A tryptophan on a helix is the most distinctive residue of this site on the Holliday junction resolvase RusA, a prophage-encoded endonuclease from Eubacteriales. An arginine lies two turns further along, and neighbouring strands supply much of the remaining surface. The binder is a 118-residue nanobody.

Target sequence: MIVTFLIEGEPQGKGRHRTTKAGINYTPGKTAMYENWVKSVYINRVGEKLLYGPIRATIEAYYTIPKSKSKRVRERMFRQLERPTKKPDVDNIAKAILDSLNGIAYRDDSQIVELNMKKLYADMGFVKVTLEELEGEE

Starting nanobody: EVKLVESGGGLVQPGGSLRLSCAASGFGISIAMMGWYRQTPGKQRDLVADIISSGIAIYGDSVKGRFTISRDNTKNTVYLQMNSLKPEDTAVYYCAAIEGGSGTTSYWGQGTQVTVSS

Computed backbone of the complex, before any changes:
């Protein structure tokens, strides 16, 4: 079984407290809101498709191309000739998304036996997730 | 009141084309994830196509290359262009929306029948 879905919005990472330059901590509420959004997208777009076997997960995280960059740089970003090297990190993005789907897409993210992650640019940020059940097929 | 109204379904011969429309009212689609799903009796609904606010789209494997989803935010409408139709495409087609905000809100249309038969 293979499931593909899009998550609107800038990629977010599973985070701990974050401190601004002014020393203000971001609340865990932003992480919880993103995780709730991911859950809601899965339930509404995929429904009750529970995967039971080993899973190959592919996560493509698209970061918004900054408007402050020159036309030449933005074109290179759009063509993936320049890739995001800023936070959130790939492991934190994967953790946020895969943890959100525990008990919803699969019983436990220990079923994820292969993880493919990419950081990419797009005109507006989003994440594309593909879950492929490897041994549940006949 | 939020409504999604599908139109454009009907009977068509194999190899033919149809264009479905989904007119939204009561909310603006410009910030929503929009999609088309289909269902045959006794089966769960299947993804046909999803499109996010920026116009990036994904398709179900069985329709990839034949179907195209598009959105027109000025008409508050989403389209599904269906080409090279096969009998296997026979189903009720539903328009769906997910609108983000302080909470997630989802909407579904009543569906439009597509029948592909000689």

All structures and effects on binding here are computed predictions, presumably reasonable but not measured. Numbering is sequential along each chain and follows no antibody scheme. Each round mutates the working design, meaning the best nanobody so far.

## Round 1: D50S

The D50S variant, modelled in complex with the target, is seemingly a much weaker binder. D50, in CDR2, lies against target R45 and forms a salt bridge with it. Serine is shorter and uncharged, and the variant has no reliable placement on the target. Losing the charge pair is the likely cause.

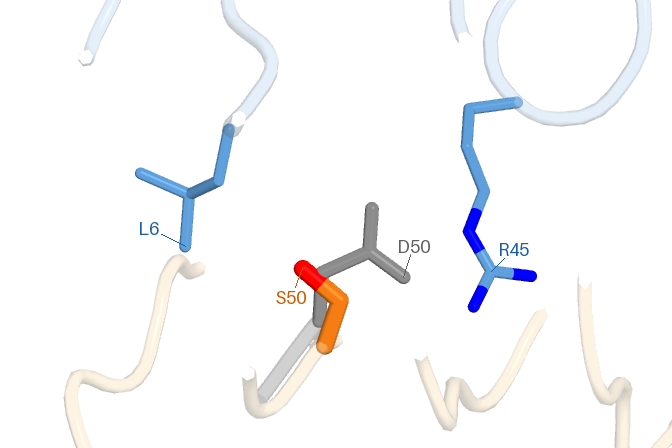
D50S laid onto the earlier design's pose, with the old side chain gray, the new one orange, and target L6 and R45 blue. These views use one predicted model apiece and draw its polar contacts as dashes; only those that persist from model to model count as bonds in the text.

## Round 2: D50Q

The predicted effect of D50Q on binding is strongly detrimental. Glutamine could still hydrogen bond to target R45, yet no convincing complex emerges. With both a short and a long neutral replacement faring badly, polarity alone seems a poor substitute for the carboxylate. D50 stays.

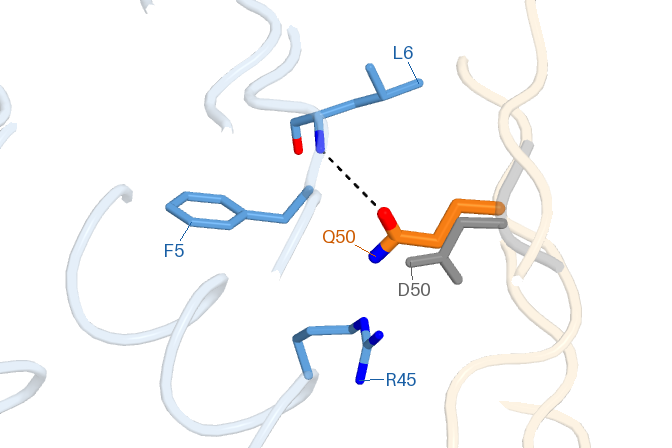
D50Q beside target F5, L6 and R45.

## Round 3: A97W

With A97W, the nanobody likely ranks far below the working design in predicted binding. A97, at the base of CDR3, has no consistent contact with the target, so lost contacts don't explain why the docking becomes uncertain. Tryptophan may crowd the nanobody's own structure and displace the loop.

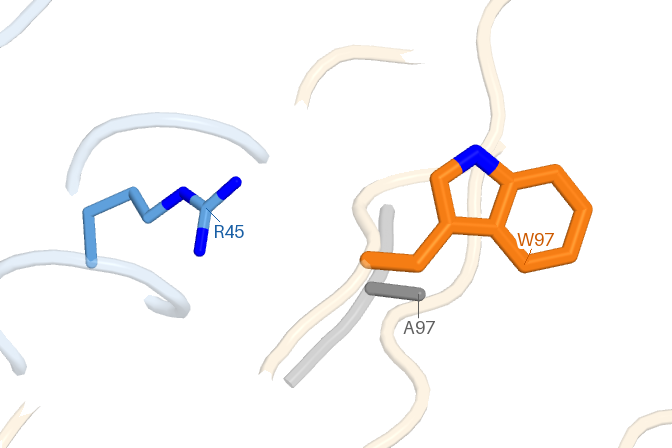
A97W with target R45.

## Round 4: I58V

Summary for I58V: a predicted setback. I58 in CDR2 rests across target strand residues T4, F5 and L6. Valine keeps the branched shape but is one carbon smaller, and the binding mode is no longer well defined. Isoleucine's extra reach probably helps it cover this patch.

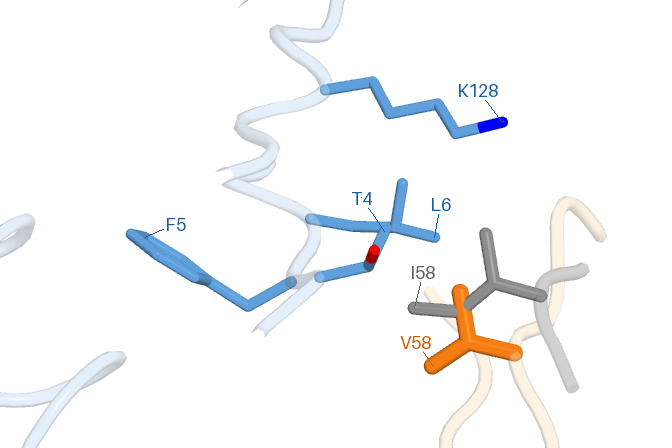
I58V near target T4, F5, L6 and K128.

## Round 5: I58Y

Modelled with the target, the I58Y variant appears to be a far weaker binder. A large aromatic ring replaces the isoleucine facing target T4, F5 and L6, and no dependable pose results. Together with valine, this suggests a narrow preference for size and shape. I58 is kept.

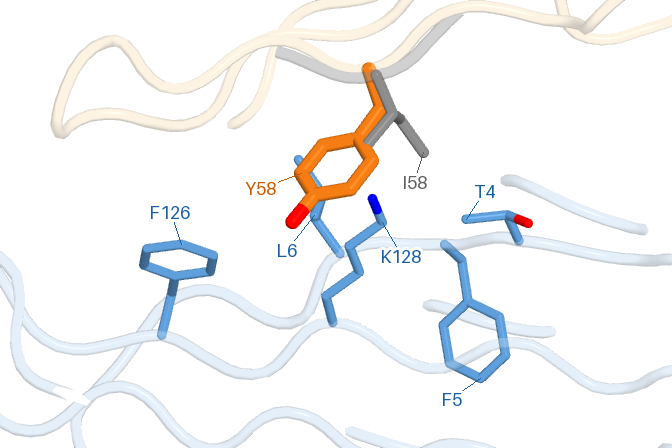
I58Y laid onto the earlier design's pose, with target T4, F5, L6, F126 and K128.

## Round 6: S53M and S54T

The computed effect of S53M with S54T is strongly detrimental. In CDR2, S53 hydrogen bonds to target E8 through both backbone and side chain, while S54 touches target M124. The variant cannot be placed with confidence. Methionine removes a hydroxyl and threonine adds a branch in the loop, and either could be responsible.

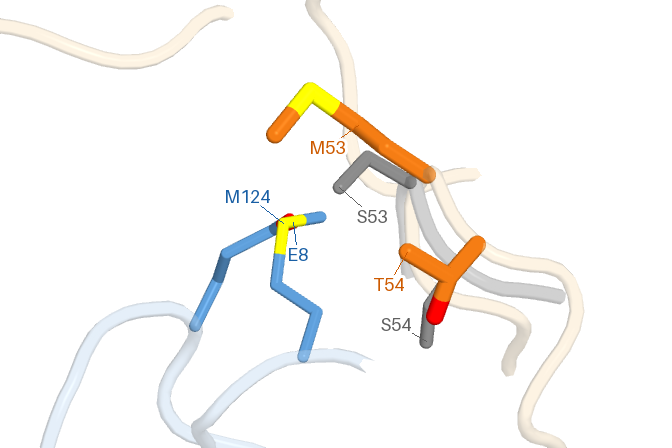
S53M and S54T beside target E8 and M124.

## Round 7: I56V

With I56V, the nanobody is predicted to rank above the working design as a binder. This CDR2 residue leans on target F126 both before and after, so the contacts don't explain the gain. Perhaps the smaller side chain fits more easily against the ring. V56 is carried forward.

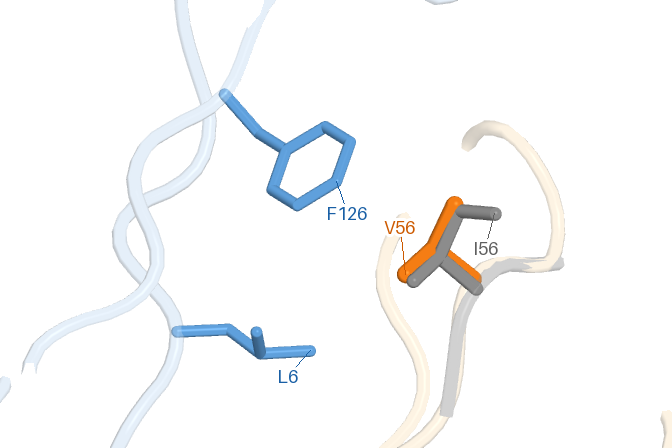
I56V near target L6 and F126.

## Round 8: S106D

Summary for S106D: a large predicted setback. S106 in CDR3 hydrogen bonds to target N44, whereas the aspartate variant finds no trustworthy pose. Aspartate cannot donate a hydrogen bond as serine does, and its charge may be costly to shield from water here.

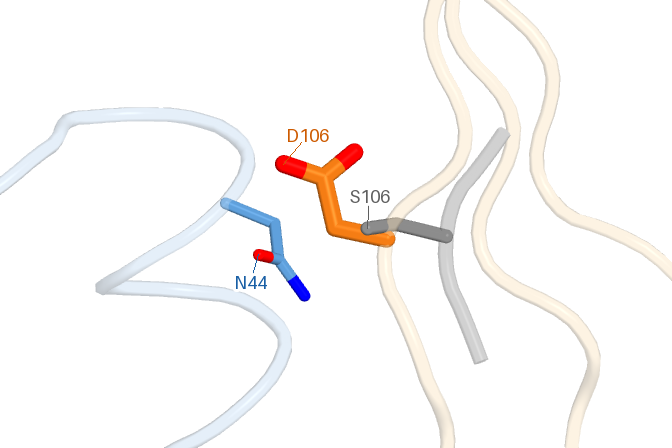
S106D beside target N44.

## Round 9: S53K

The modelled S53K variant is seemingly a weaker binder. Lysine looks like a natural partner for target E8, but it only lies against the glutamate, without forming a salt bridge. The backbone hydrogen bond survives and the side-chain one disappears. A well-placed hydroxyl appears to be worth more here than an opposite charge, and S53 stays.

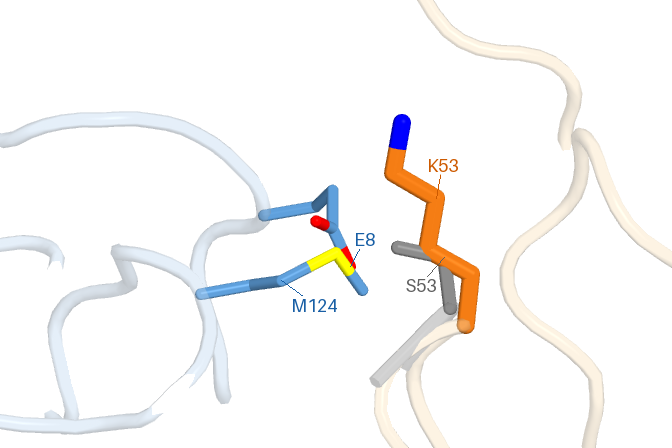
S53K with target E8 and M124.

## Round 10: M33G and I98E

The predicted effect of M33G with I98E on binding is severely detrimental. M33 in CDR1 spans target L6, E8, W37 and V41, with a backbone hydrogen bond to R45. I98 in CDR3 covers target W37, V41 and N44. The variant has no clear binding mode. Glycine presumably leaves a cavity while glutamate brings charge to a greasy surface, though their shares can't be separated.

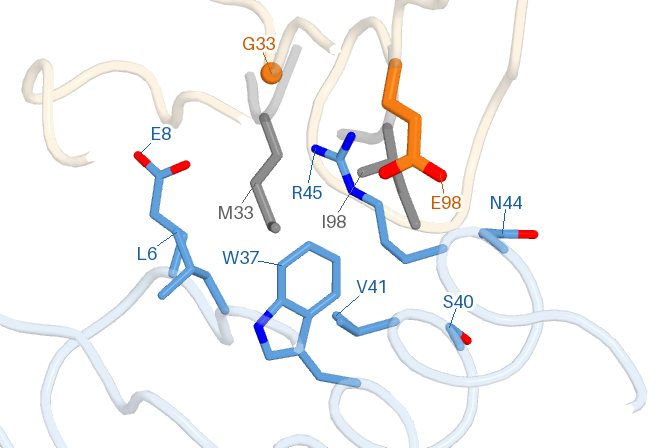
M33G and I98E among target L6, E8, W37, V41, N44 and R45.

## Round 11: D50Y and V56I

With D50Y and V56I, expected binding falls far below that of the working design. Tyrosine cannot keep the salt bridge to target R45, isoleucine restores the less favored residue against target F126, and the docking is unreliable. The earlier losses at binder position 50 make tyrosine the main suspect, although this round doesn't isolate it.

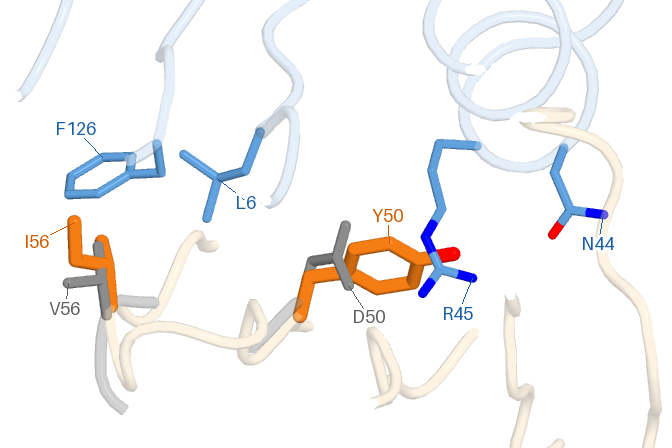
D50Y and V56I laid onto the earlier design's pose, with target L6, N44, R45 and F126.

## Round 12: G100R and T104A

Summary for G100R with T104A: a predicted improvement. Both sit in CDR3. G100 only grazes target W37, whereas R100 lies against it, and arginine's long chain and flat, charged tip generally suit an aromatic ring. A104 keeps threonine's contact with target W37 but gives up the one with S40. Better coverage of the tryptophan is a plausible explanation, but the credit belongs to the pair. Both join the working design.

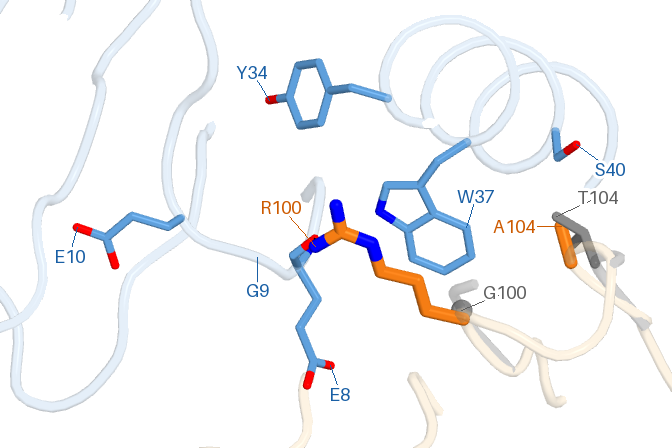
G100R and T104A near target E8, Y34, W37 and S40.

## Round 13: I31L and I98S

The variant with I31L and I98S looks like a weaker binder in the modelled complex. In CDR1, leucine loses the faint contact I31 has with target E8. I98 reaches target W37, S40, V41 and N44, while serine retains only W37. New hydrogen bonds link binder Y37 to the backbone of target R45, and the binder backbone at A104 to target S40. These apparently fail to offset the lost packing, and neither mutation is kept.

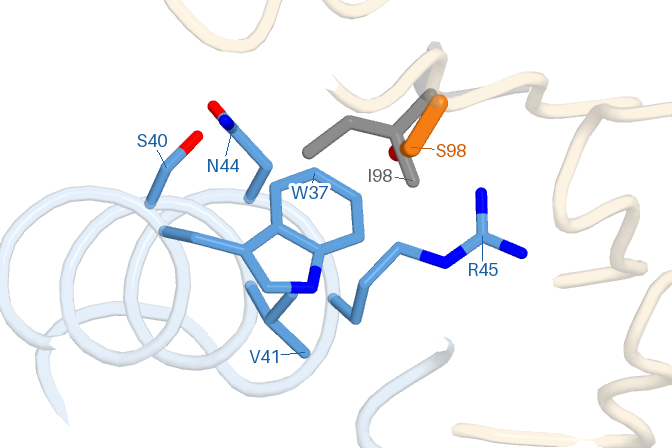
I98S facing target W37, S40, V41, N44 and R45.

## Round 14: I58E and R100V

The computed effect of I58E with R100V on binding is strongly detrimental. E58 gains a salt bridge to target K128 but loses target F5, while V100 touches target E8 and W37. Elsewhere, binder D50 loses its packing against target R45, and binder I98 loses target S40. Either mutation may shift the interface, and a new charge pair evidently doesn't guarantee a better design.

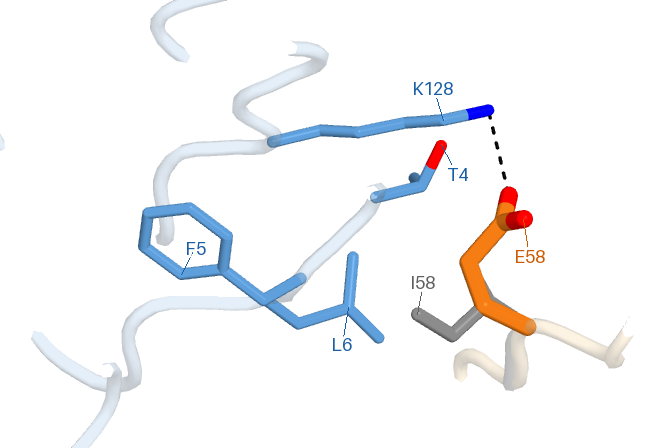
I58E beside target T4, F5, L6 and K128.

## Round 15: I31R

With I31R, the nanobody likely ranks above the working design in predicted binding. Like isoleucine, arginine only brushes target E8, so direct contacts offer no explanation. It may suit an exposed CDR1 position better, or feel a longer-range attraction to the glutamate. R31 is carried forward.

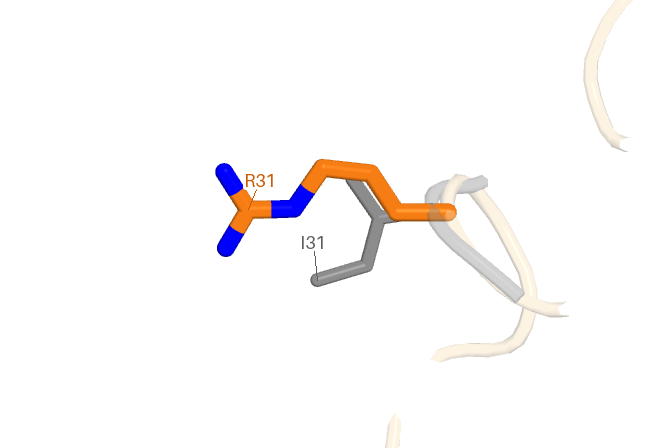
I31R, with no target residue near enough to draw.

## Round 16: V56I and R100P

Summary for V56I with R100P: a predicted setback. I56 still meets target F126, and P100 touches target E8 and W37. Binder Y37 gains a hydrogen bond to the backbone of target R45, but binder I52 loses target E8. Isoleucine is already the less favored choice at binder position 56, so proline's own contribution is uncertain. V56 and R100 remain.

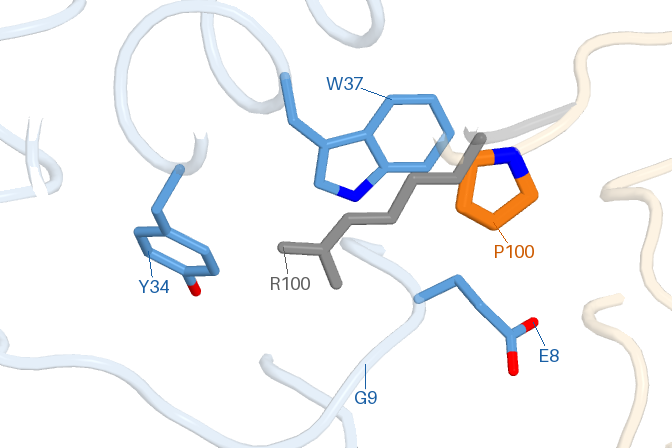
R100P near target E8, G9, Y34 and W37.

## What this target wants

The best design overall comes from round 15 and carries I31R, I56V, G100R and T104A. It ranks far above the start in predicted binding, with a confidently modelled interface.

Final sequence: EVKLVESGGGLVQPGGSLRLSCAASGFGISRAMMGWYRQTPGKQRDLVADIISSGVAIYGDSVKGRFTISRDNTKNTVYLQMNSLKPEDTAVYYCAAIERGSGATSYWGQGTQVTVSS

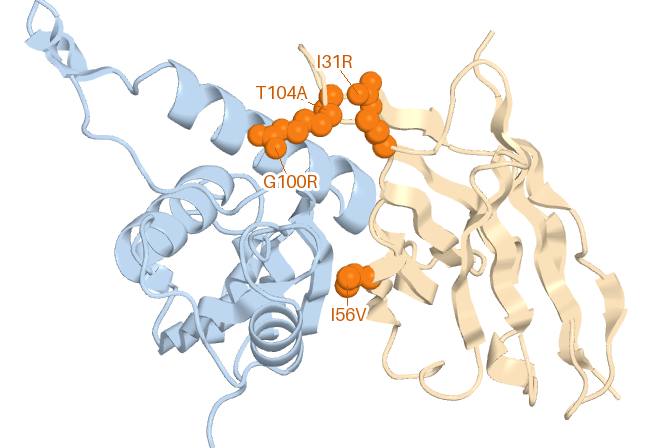
The final complex, with the target pale blue, the binder pale orange, and side chains that differ from the start as orange spheres.

Along the target helix, the predictions favor aspartate at binder position 50, paired with target R45, and substantial hydrophobic side chains, M33 and I98, over target W37 and V41. The evidence for those two comes only from double mutations. Binder R100 and A104, favored as a pair, add cover on the tryptophan, and a small, neutral S106 suits target N44. The binder framework also takes part, though untested by mutation: its Y37, Q44 and W108 meet target R45, K49 and N44, respectively.

Along the target strands, the predictions favor closely sized CDR2 side chains: isoleucine at 58 over target T4, F5 and L6, valine at 56 against target F126, and serine at 53 hydrogen bonding to target E8. Binder I52 and S54 fill out this patch, and arginine is preferred to isoleucine at the peripheral binder position 31.

They argue against removing the binder's charge at 50, putting a bulky ring at 97, resizing 58, placing an acid at 106, or trading hydrophobic packing for polar contacts, even where a new salt bridge or hydrogen bond appears.